Student: The target is a HEPN domain-containing protein from a Cyclobacteriaceae bacterium.

Target sequence: MDNLALEKLINEANLLLIRAENELEKPQKEMVSFAACQTSKLSIFKFLKAYLAKNKVKITDSDSLMHLYDKCKKYNGSFIDIQIQKMGCVSDTHCDMEEYCMEPKYVAECVNRAKDIRRLLYQS

Starting minibinder: MKKTPEEKAELLAKELRKNSPYAKDAKAEPVSEDTVKVTANGLTVTLYGDGSGSHREHKKTLTDEEKAELLFNIIYNAARIKKAN

Co-folded model of the target and the binder:
Amino acid sequence: MDNLALEKLINEANLLLIRAENELEKPQKEMVSFAACQTSKLSIFKFLKAYLAKNKVKITDSDSLMHLYDKCKKYNGSFIDIQIQKMGCVSDTHCDMEEYCMEPKYVAECVNRAKDIRRLLYQS
Amino acid sequence: MKKTPEEKAELLAKELRKNSPYAKDAKAEPVSEDTVKVTANGLTVTLYGDGSGSHREHKKTLTDEEKAELLFNIIYNAARIKKAN
């Protein structure tokens, strides 16, 4: 991945993170927590890919979220504390109205995971 | 101006087909006054009026990241159209 593609990927991840944060700041009646939940997950996808690409770790287009996270953990032990496996809907094949994405505090935890990954990305 | 659920669903489907990756076959239908169902690229997404939703993948045609991007675009555009109407 060249530097232009990497910069675009990081910009996309940041935009998604901002959108998830803005959704969580809305009054409860206006909030679409499912949107914040899925938006933060996509942001995490892009930040993990950006981290691996920046550090010259090979990725494939078919890598799942958990596969990207496992690669990041192998490369940098600091990723262990992010605990992506605790996010709801991580398998992605089916996601019903799960308790996790309906609770703003749990969705906020996903936003914080994205921020933590971003911090590791910028430190690298 | 207030649009019917059917009009909002068609706006959503048209917007997705025009502007969203992986959504050229998008179809949307109202399930109720405040609930819409969208199908695209083997994925079904149901968005409820209380801000919740679900999705189900019937056919694996996209990578997990492509699916996540499609989900984002469906949810984002549905919220935008609902807010505008």

Tutor: All structures and binding outcomes here are computed predictions, and none has been measured in an experiment.

Student: The first step is G53K + E65R on the binder. G53 grazes target F34 and C95 through M97, while E65 lies against target F45 and forms salt bridges with K46 and K49. Does predicted binding improve, suffer or hold?

Tutor: It likely suffers, and the starting design remains the current lead. The variant has no reliable pose to inspect. Arginine would face the lysines that attracted glutamate, so repulsion is plausible, though a long lysine at 53 could also interfere.

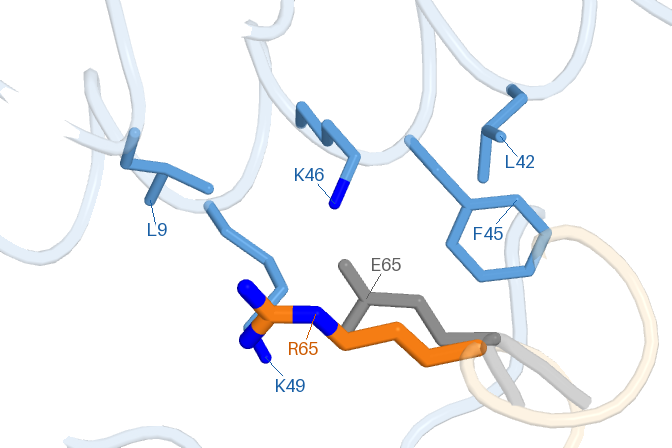
E65R near target F45, K46 and K49, with the variant laid onto the earlier pose; old side chains are gray, new ones orange and target residues blue. These views use one predicted model apiece and draw its polar contacts as dashes; the text counts only contacts that most of the models share.

Student: Next is E65D + Y76F. E65 pairs with those same target lysines, and Y76 has no consistent contact. Is the variant predicted to lose affinity?

Tutor: Yes, predicted affinity falls, again without a dependable pose. Aspartate keeps the charge but is shorter, so it may not reach the lysines as well. Losing the hydroxyl at 76 could matter too.

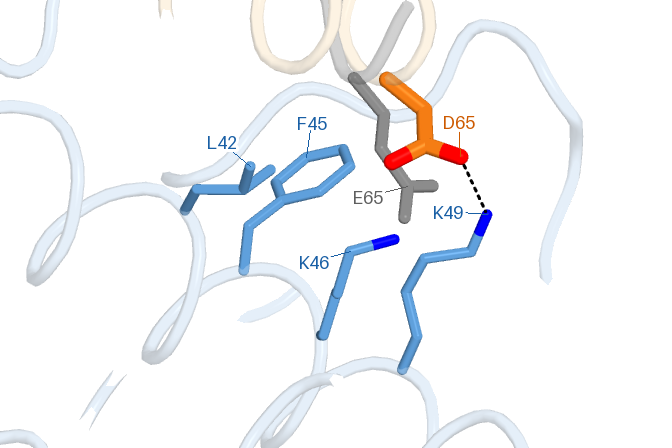
E65D beside target L42, F45, K46 and K49.

Student: Take S52G + F72V. S52, on the binder's fourth strand, rests on target M102. F72, on its second helix, contacts target L16, R19, T39 and L42. Would you expect a stronger or weaker binder?

Tutor: Much stronger, by prediction, and this becomes the current lead. V72 sits against target Q38 and L42, and G52 only brushes F34 and M102. Binder S54 loses its packing on target D96, but binder G51 gains a backbone hydrogen bond with target F34. The smaller residues may let the helix and strand settle more snugly, though their contributions cannot be separated.

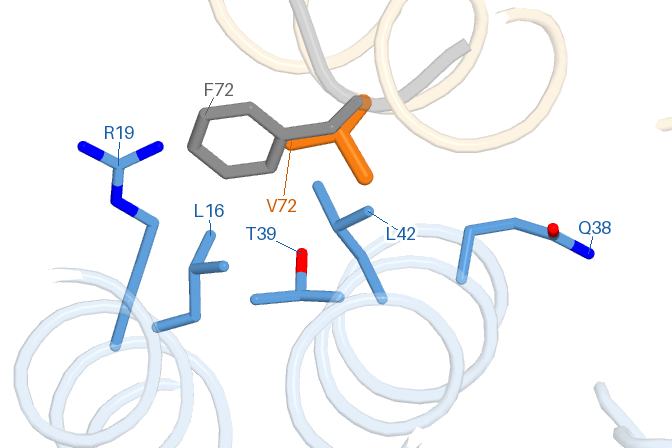
F72V among target L16, R19, Q38, T39 and L42.

Student: How does H55R + T63L compare with the current lead? H55 now leans on target F34, and T63, in a loop, lightly touches target D61 and S62.

Tutor: It probably underperforms by a wide margin, and no pose is trustworthy. A long, charged arginine may fit poorly beside the aromatic F34, and leucine puts a greasy group near polar residues. Either could be responsible.

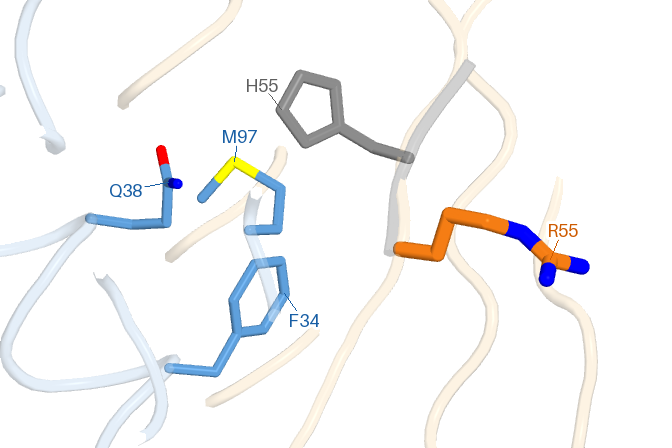
H55R near target F34, Q38 and M97, with the variant laid onto the earlier pose.

Student: In S54Y + H55L, the old serine skims target F34 and the histidine packs against it. Is the predicted effect on affinity positive, negative or null?

Tutor: Negative. Y54 merely grazes target F34, D96 and E98, and L55 just reaches M97. Neither appears to find a pocket that rewards its hydrophobic bulk.

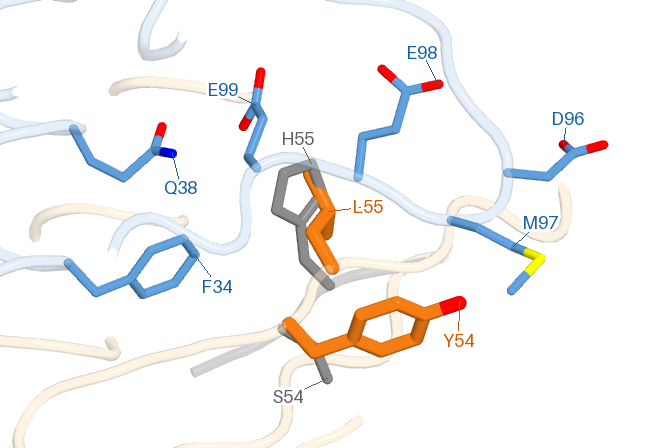
S54Y + H55L with target F34, Q38 and D96 through E99.

Student: Consider G52L + G53Y. Both glycines lightly touch target F34, and G52 also approaches M102. What is your estimate for binding?

Tutor: It is likely to be badly impaired, with no convincing pose. Glycine lets a backbone come close and take angles that other residues resist. Large side chains may remove that freedom next to binder G51 and its hydrogen bond.

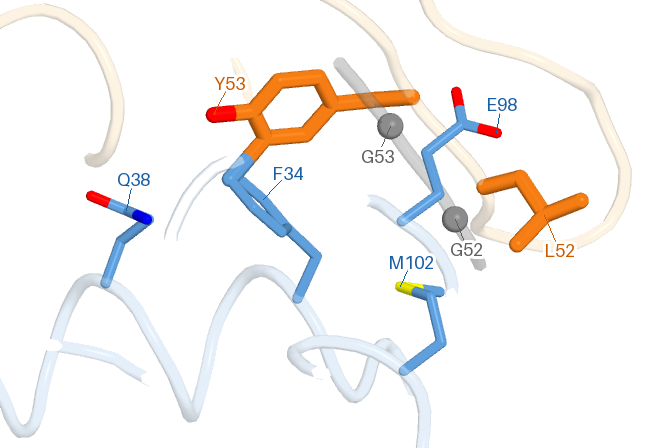
G52L + G53Y near target F34, Q38, E98 and M102.

Student: What about V45R + S54F? V45, on the third strand, and S54 each have only a glancing contact with target F34. Does predicted affinity drop?

Tutor: Yes, sharply. R45 presses on target F34, while F54 hardly reaches E98. Binder L47 loses its packing on F34, the backbone bond from G51 to F34 disappears, and binder E65 stops packing on target K49. The added bulk seems to displace a better arrangement around F34.

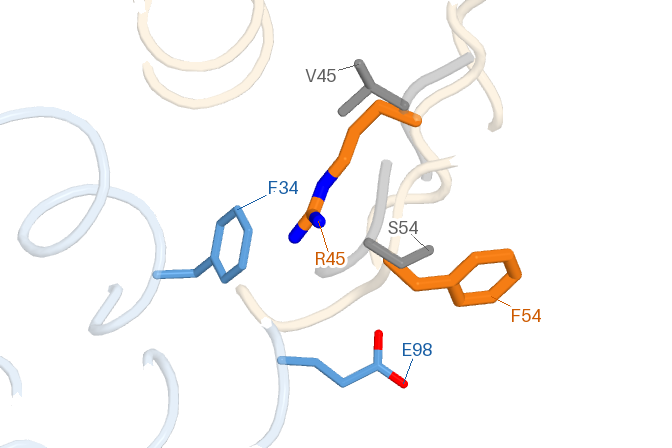
V45R + S54F beside target F34 and E98.

Student: Now E69D + V72L. Both old helix residues contact target L42, and V72 also meets Q38. Is the modelled binder stronger or weaker?

Tutor: Weaker in the model. D69 scarcely reaches L42, while L72 keeps valine's partners and adds T39. Binder D64 gains a hydrogen bond to the backbone of target L65, but binder A68 and E65 lose packing on target F45 and K49, respectively. A shorter residue at 69 and a larger one at 72 may shift how the helix sits.

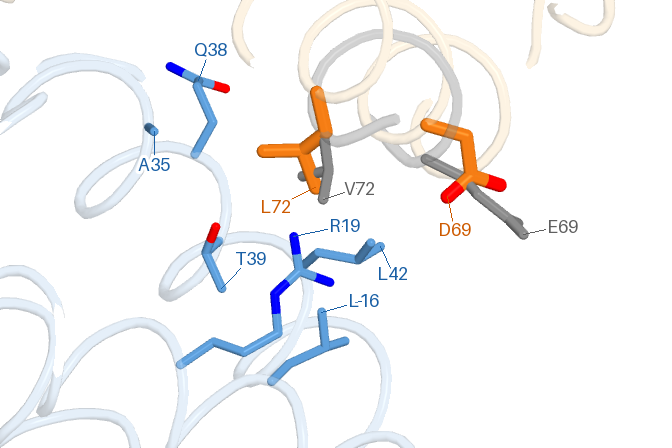
E69D + V72L with target L16, R19, A35, Q38, T39 and L42.

Student: Evaluate G51M + H55Y against the current lead. G51 bonds to the backbone of target F34, and H55 rests on that same residue.

Tutor: It probably falls short. M51 preserves the hydrogen bond, which needs no particular side chain, and Y55 packs on target C95 instead of F34. That exchange may be unfavorable, but the contacts offer no clear explanation.

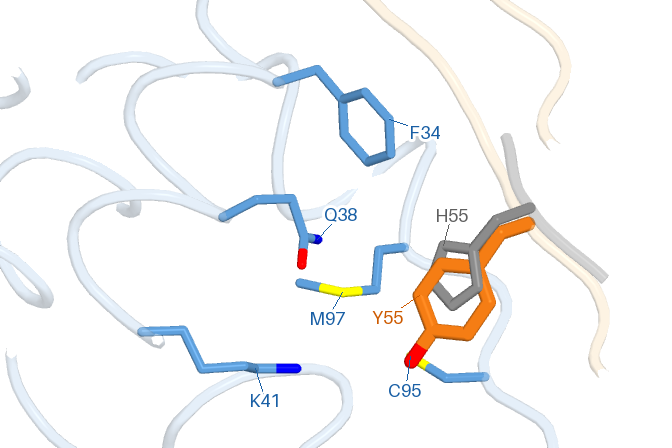
H55Y near target F34, Q38, K41, C95 and M97.

Student: In D50L + E69R, the loop residue D50 brushes target M31 and M102, and E69 lies on target L42. Which way does predicted affinity move, if at all?

Tutor: The predicted effect is strongly negative. L50 only grazes M31, R69 puts a positive charge close to target K46, and binder V72 loses its hold on L42. Repulsion unsettling the helix is a reasonable inference, although D50L may contribute.

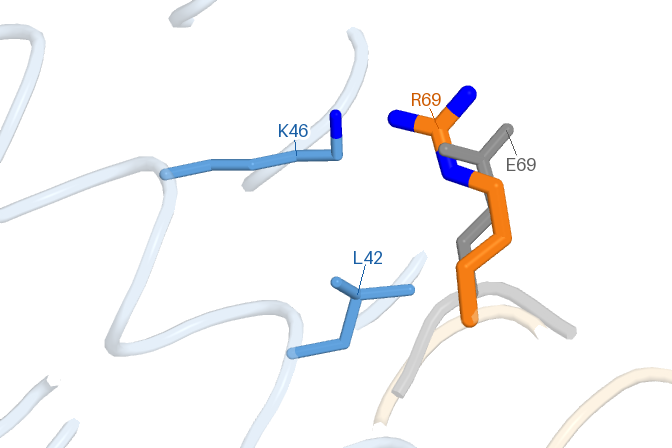
E69R beside target L42 and K46.

Student: Try G52S + L71F. G52 skims target F34 and M102, and L71 sits against target Q38. Should binding improve, worsen or stay level?

Tutor: It likely worsens a great deal. S52 packs on M102 again and F71 stays on Q38, but binder G51 loses its backbone bond to target F34, and binder A68 comes off target F45. That bond is also absent in the serine-bearing starting design, suggesting that glycine at 52 helps it form.

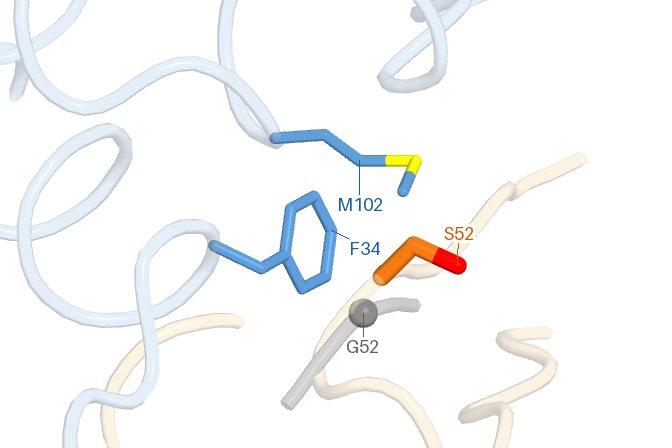
G52S near target F34 and M102.

Student: Next comes S54N + A68L. S54 has slight contact with target F34, and A68 rests on target L42 and F45. Does the model show a loss of affinity?

Tutor: No, predicted affinity rises, and this is now the current lead. L68 packs against target K41 and L42, and N54 brushes F34, C95, D96 and E98. Binder G51 gains a hydrogen bond to target S33, though binder E65 loses packing on target K49. Leucine may fill space along L42 and the nonpolar stem of K41, while asparagine may suit the acidic loop. Either edit could drive the gain.

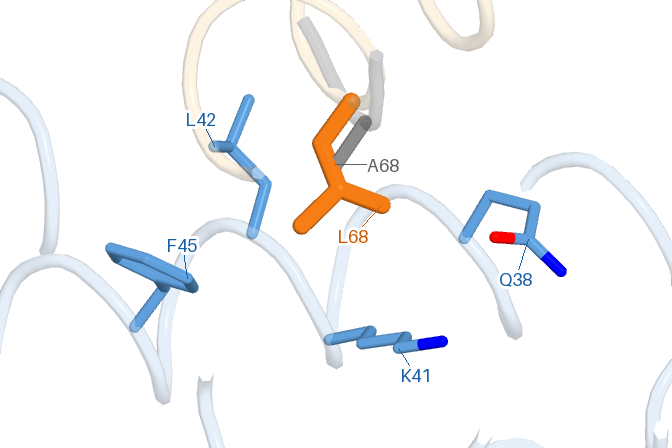
A68L among target Q38, K41, L42 and F45.

Student: With G53A + N54G, the old glycine lightly touches target F34 and C95, and the asparagine touches those plus D96 and E98. Do you predict stronger or weaker binding?

Tutor: Far weaker binding is predicted. A53 packs on F34, and G54 makes no lasting contact. Binder L47 comes off F34, and binder G51 loses its hydrogen bonding to target S33. Even a methyl group at 53 may wedge the strand away, although removing the asparagine could also hurt.

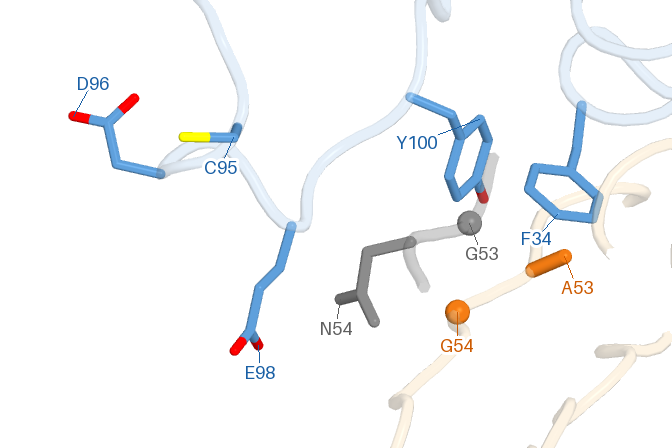
G53A + N54G with target F34, C95, D96, E98 and Y100.

Student: How does H55A + K82R measure up? H55 packs against target F34, and K82 has no regular partner on the target.

Tutor: It probably outperforms the current lead, and takes its place. A55 just brushes target F34, C95 and D96, and R82 remains without a partner. Binder Y76 gains packing on target T39, while binder E69 ends up near the like-charged target E12. Binder D50, D64 and L71 lose packing on target M102, S64 and F34, respectively. Trimming 55 may ease crowding, but these mixed changes do not settle the cause.

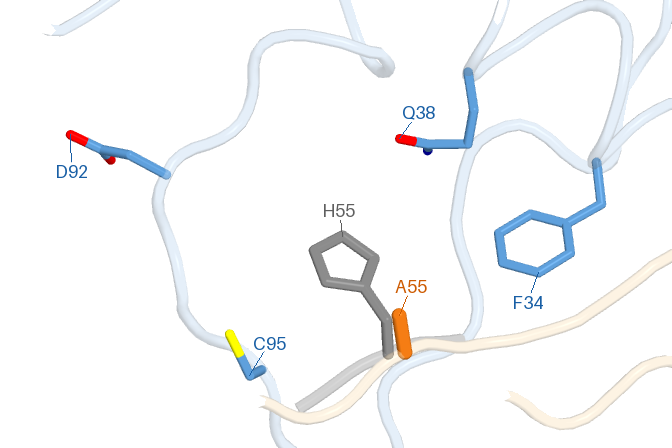
H55A near target F34, Q38, D92 and C95.

Student: Then D50H + A55V. D50 grazes target M31, and A55 grazes target F34, C95 and D96. Is the computed effect on affinity positive, negative or null?

Tutor: Essentially null, so neither edit is carried forward. H50 packs on target M102, and V55 only skims F34. Binder D64 regains target S64, and binder E69 is no longer close to target E12. A compact valine seems tolerable at 55, and the extra packing brings no evident benefit.

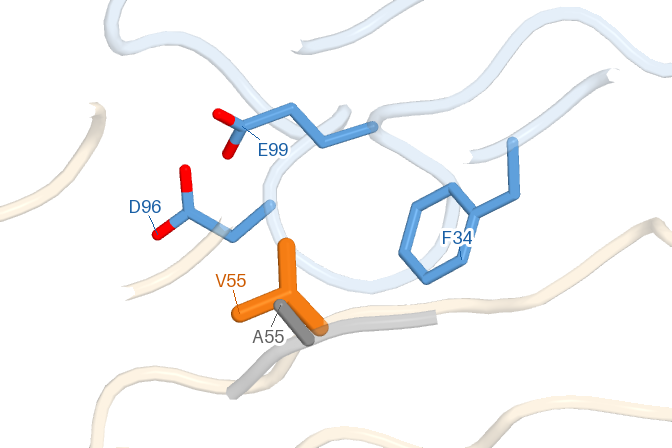
A55V beside target F34, D96 and E99.

Student: Estimate the effect of G53A + R56W on binding. G53 lightly touches target F34, E98, Y100 and M102, and R56 lightly touches target C95 and D96.

Tutor: It likely impairs binding severely. A53 packs on F34 and W56 on target H94, but binder G51 loses its backbone bonds to target S33 and F34, and binder L68 leaves target F45. Both variants containing G53A disrupt the bonding at G51, which points toward the alanine without clearing the tryptophan.

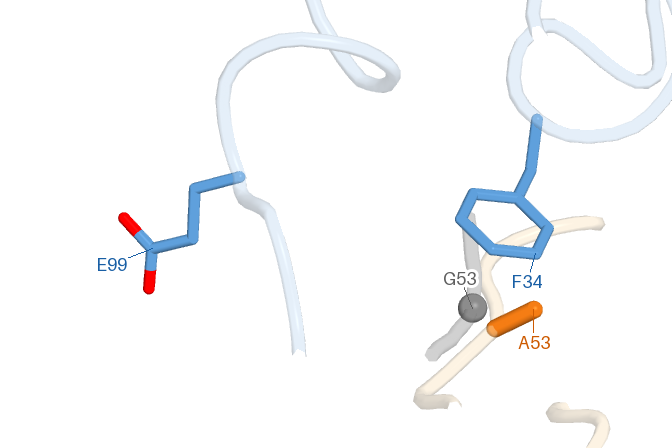
G53A near target F34 and E99.

Student: In D64E + V72L, D64 lies against target F45, and V72 against target Q38 and L42. Is affinity expected to fall?

Tutor: Yes, the prediction is a loss. E64 keeps F45, adds target S64 and hydrogen-bonds to the backbone of target L65. L72 swaps Q38 for T39, and binder Y76 loses its own contact with T39. Both variants with leucine at 72 fare worse, hinting that valine fits better, though each carries another edit.

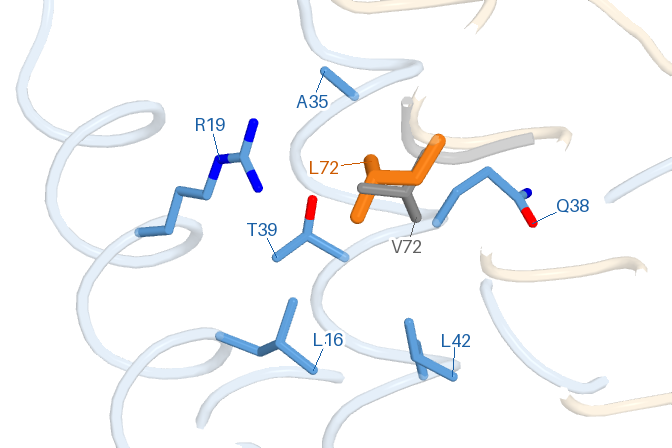
V72L among target L16, R19, A35, Q38, T39 and L42.

Student: Take R56Y + T63S. R56 skims target C95 and D96, and T63 rests on target D61. Would the modelled binder be stronger or weaker?

Tutor: Neither; predicted binding is comparable, and the current lead stays. Y56 has no persistent contact, and S63 only brushes D61. The weakened contacts appear to be peripheral.

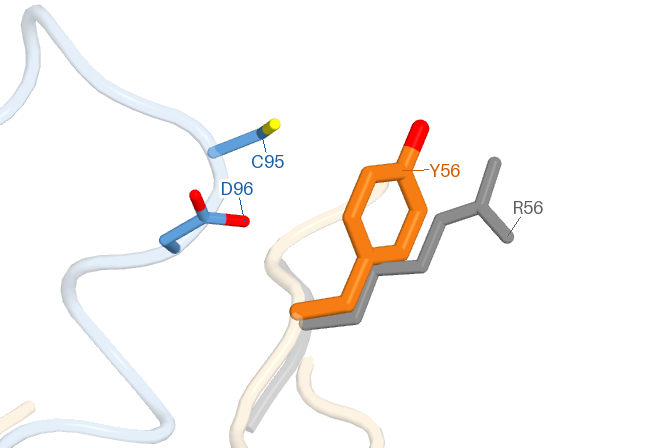
R56Y beside target C95 and D96.

Student: Which design is best overall?

Tutor: The one carrying S52G + F72V, S54N + A68L and H55A + K82R. It is predicted to bind far better than the start, with a confidently modelled interface.

Final sequence: MKKTPEEKAELLAKELRKNSPYAKDAKAEPVSEDTVKVTANGLTVTLYGDGGGNAREHKKTLTDEEKLELLVNIIYNAARIRKAN

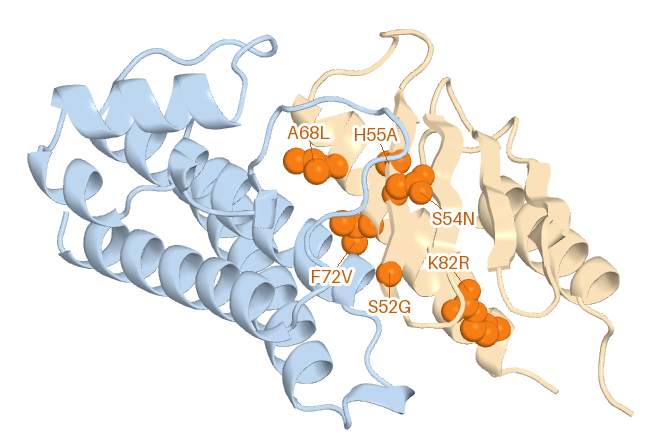
The whole final complex, with the target pale blue, the binder pale orange and side chains that differ from the start as orange spheres.

Student: What does this target want from a binder?

Tutor: The predictions favor two contact regions, though paired edits make each single preference an inference. The first surrounds target F34. Binder V45, L47 and I75 pack against it, and the backbone of G51 bonds to target S33 and F34. That close approach seems to need glycine at 52 and 53. A modest polar residue suits 54, where asparagine meets target M97, and a small one suits 55.

The second is the target helix bearing Q38, K41, L42 and F45. Here the predictions favor aliphatic binder residues, with leucine at 68 and 71 and the smaller valine at 72. Binder Y76 rests on target R19, A35 and T39, and D64 on F45. Glutamates at 65 and 69 supply the charge and reach for salt bridges, both to target K46 and, from 65, to K49.

The predictions argue against positive or shortened side chains at 65 and 69, extra bulk at 72, and large residues from 52 through 55. Above all, they disfavor new packing on target F34 that costs the backbone hydrogen bonds from binder G51.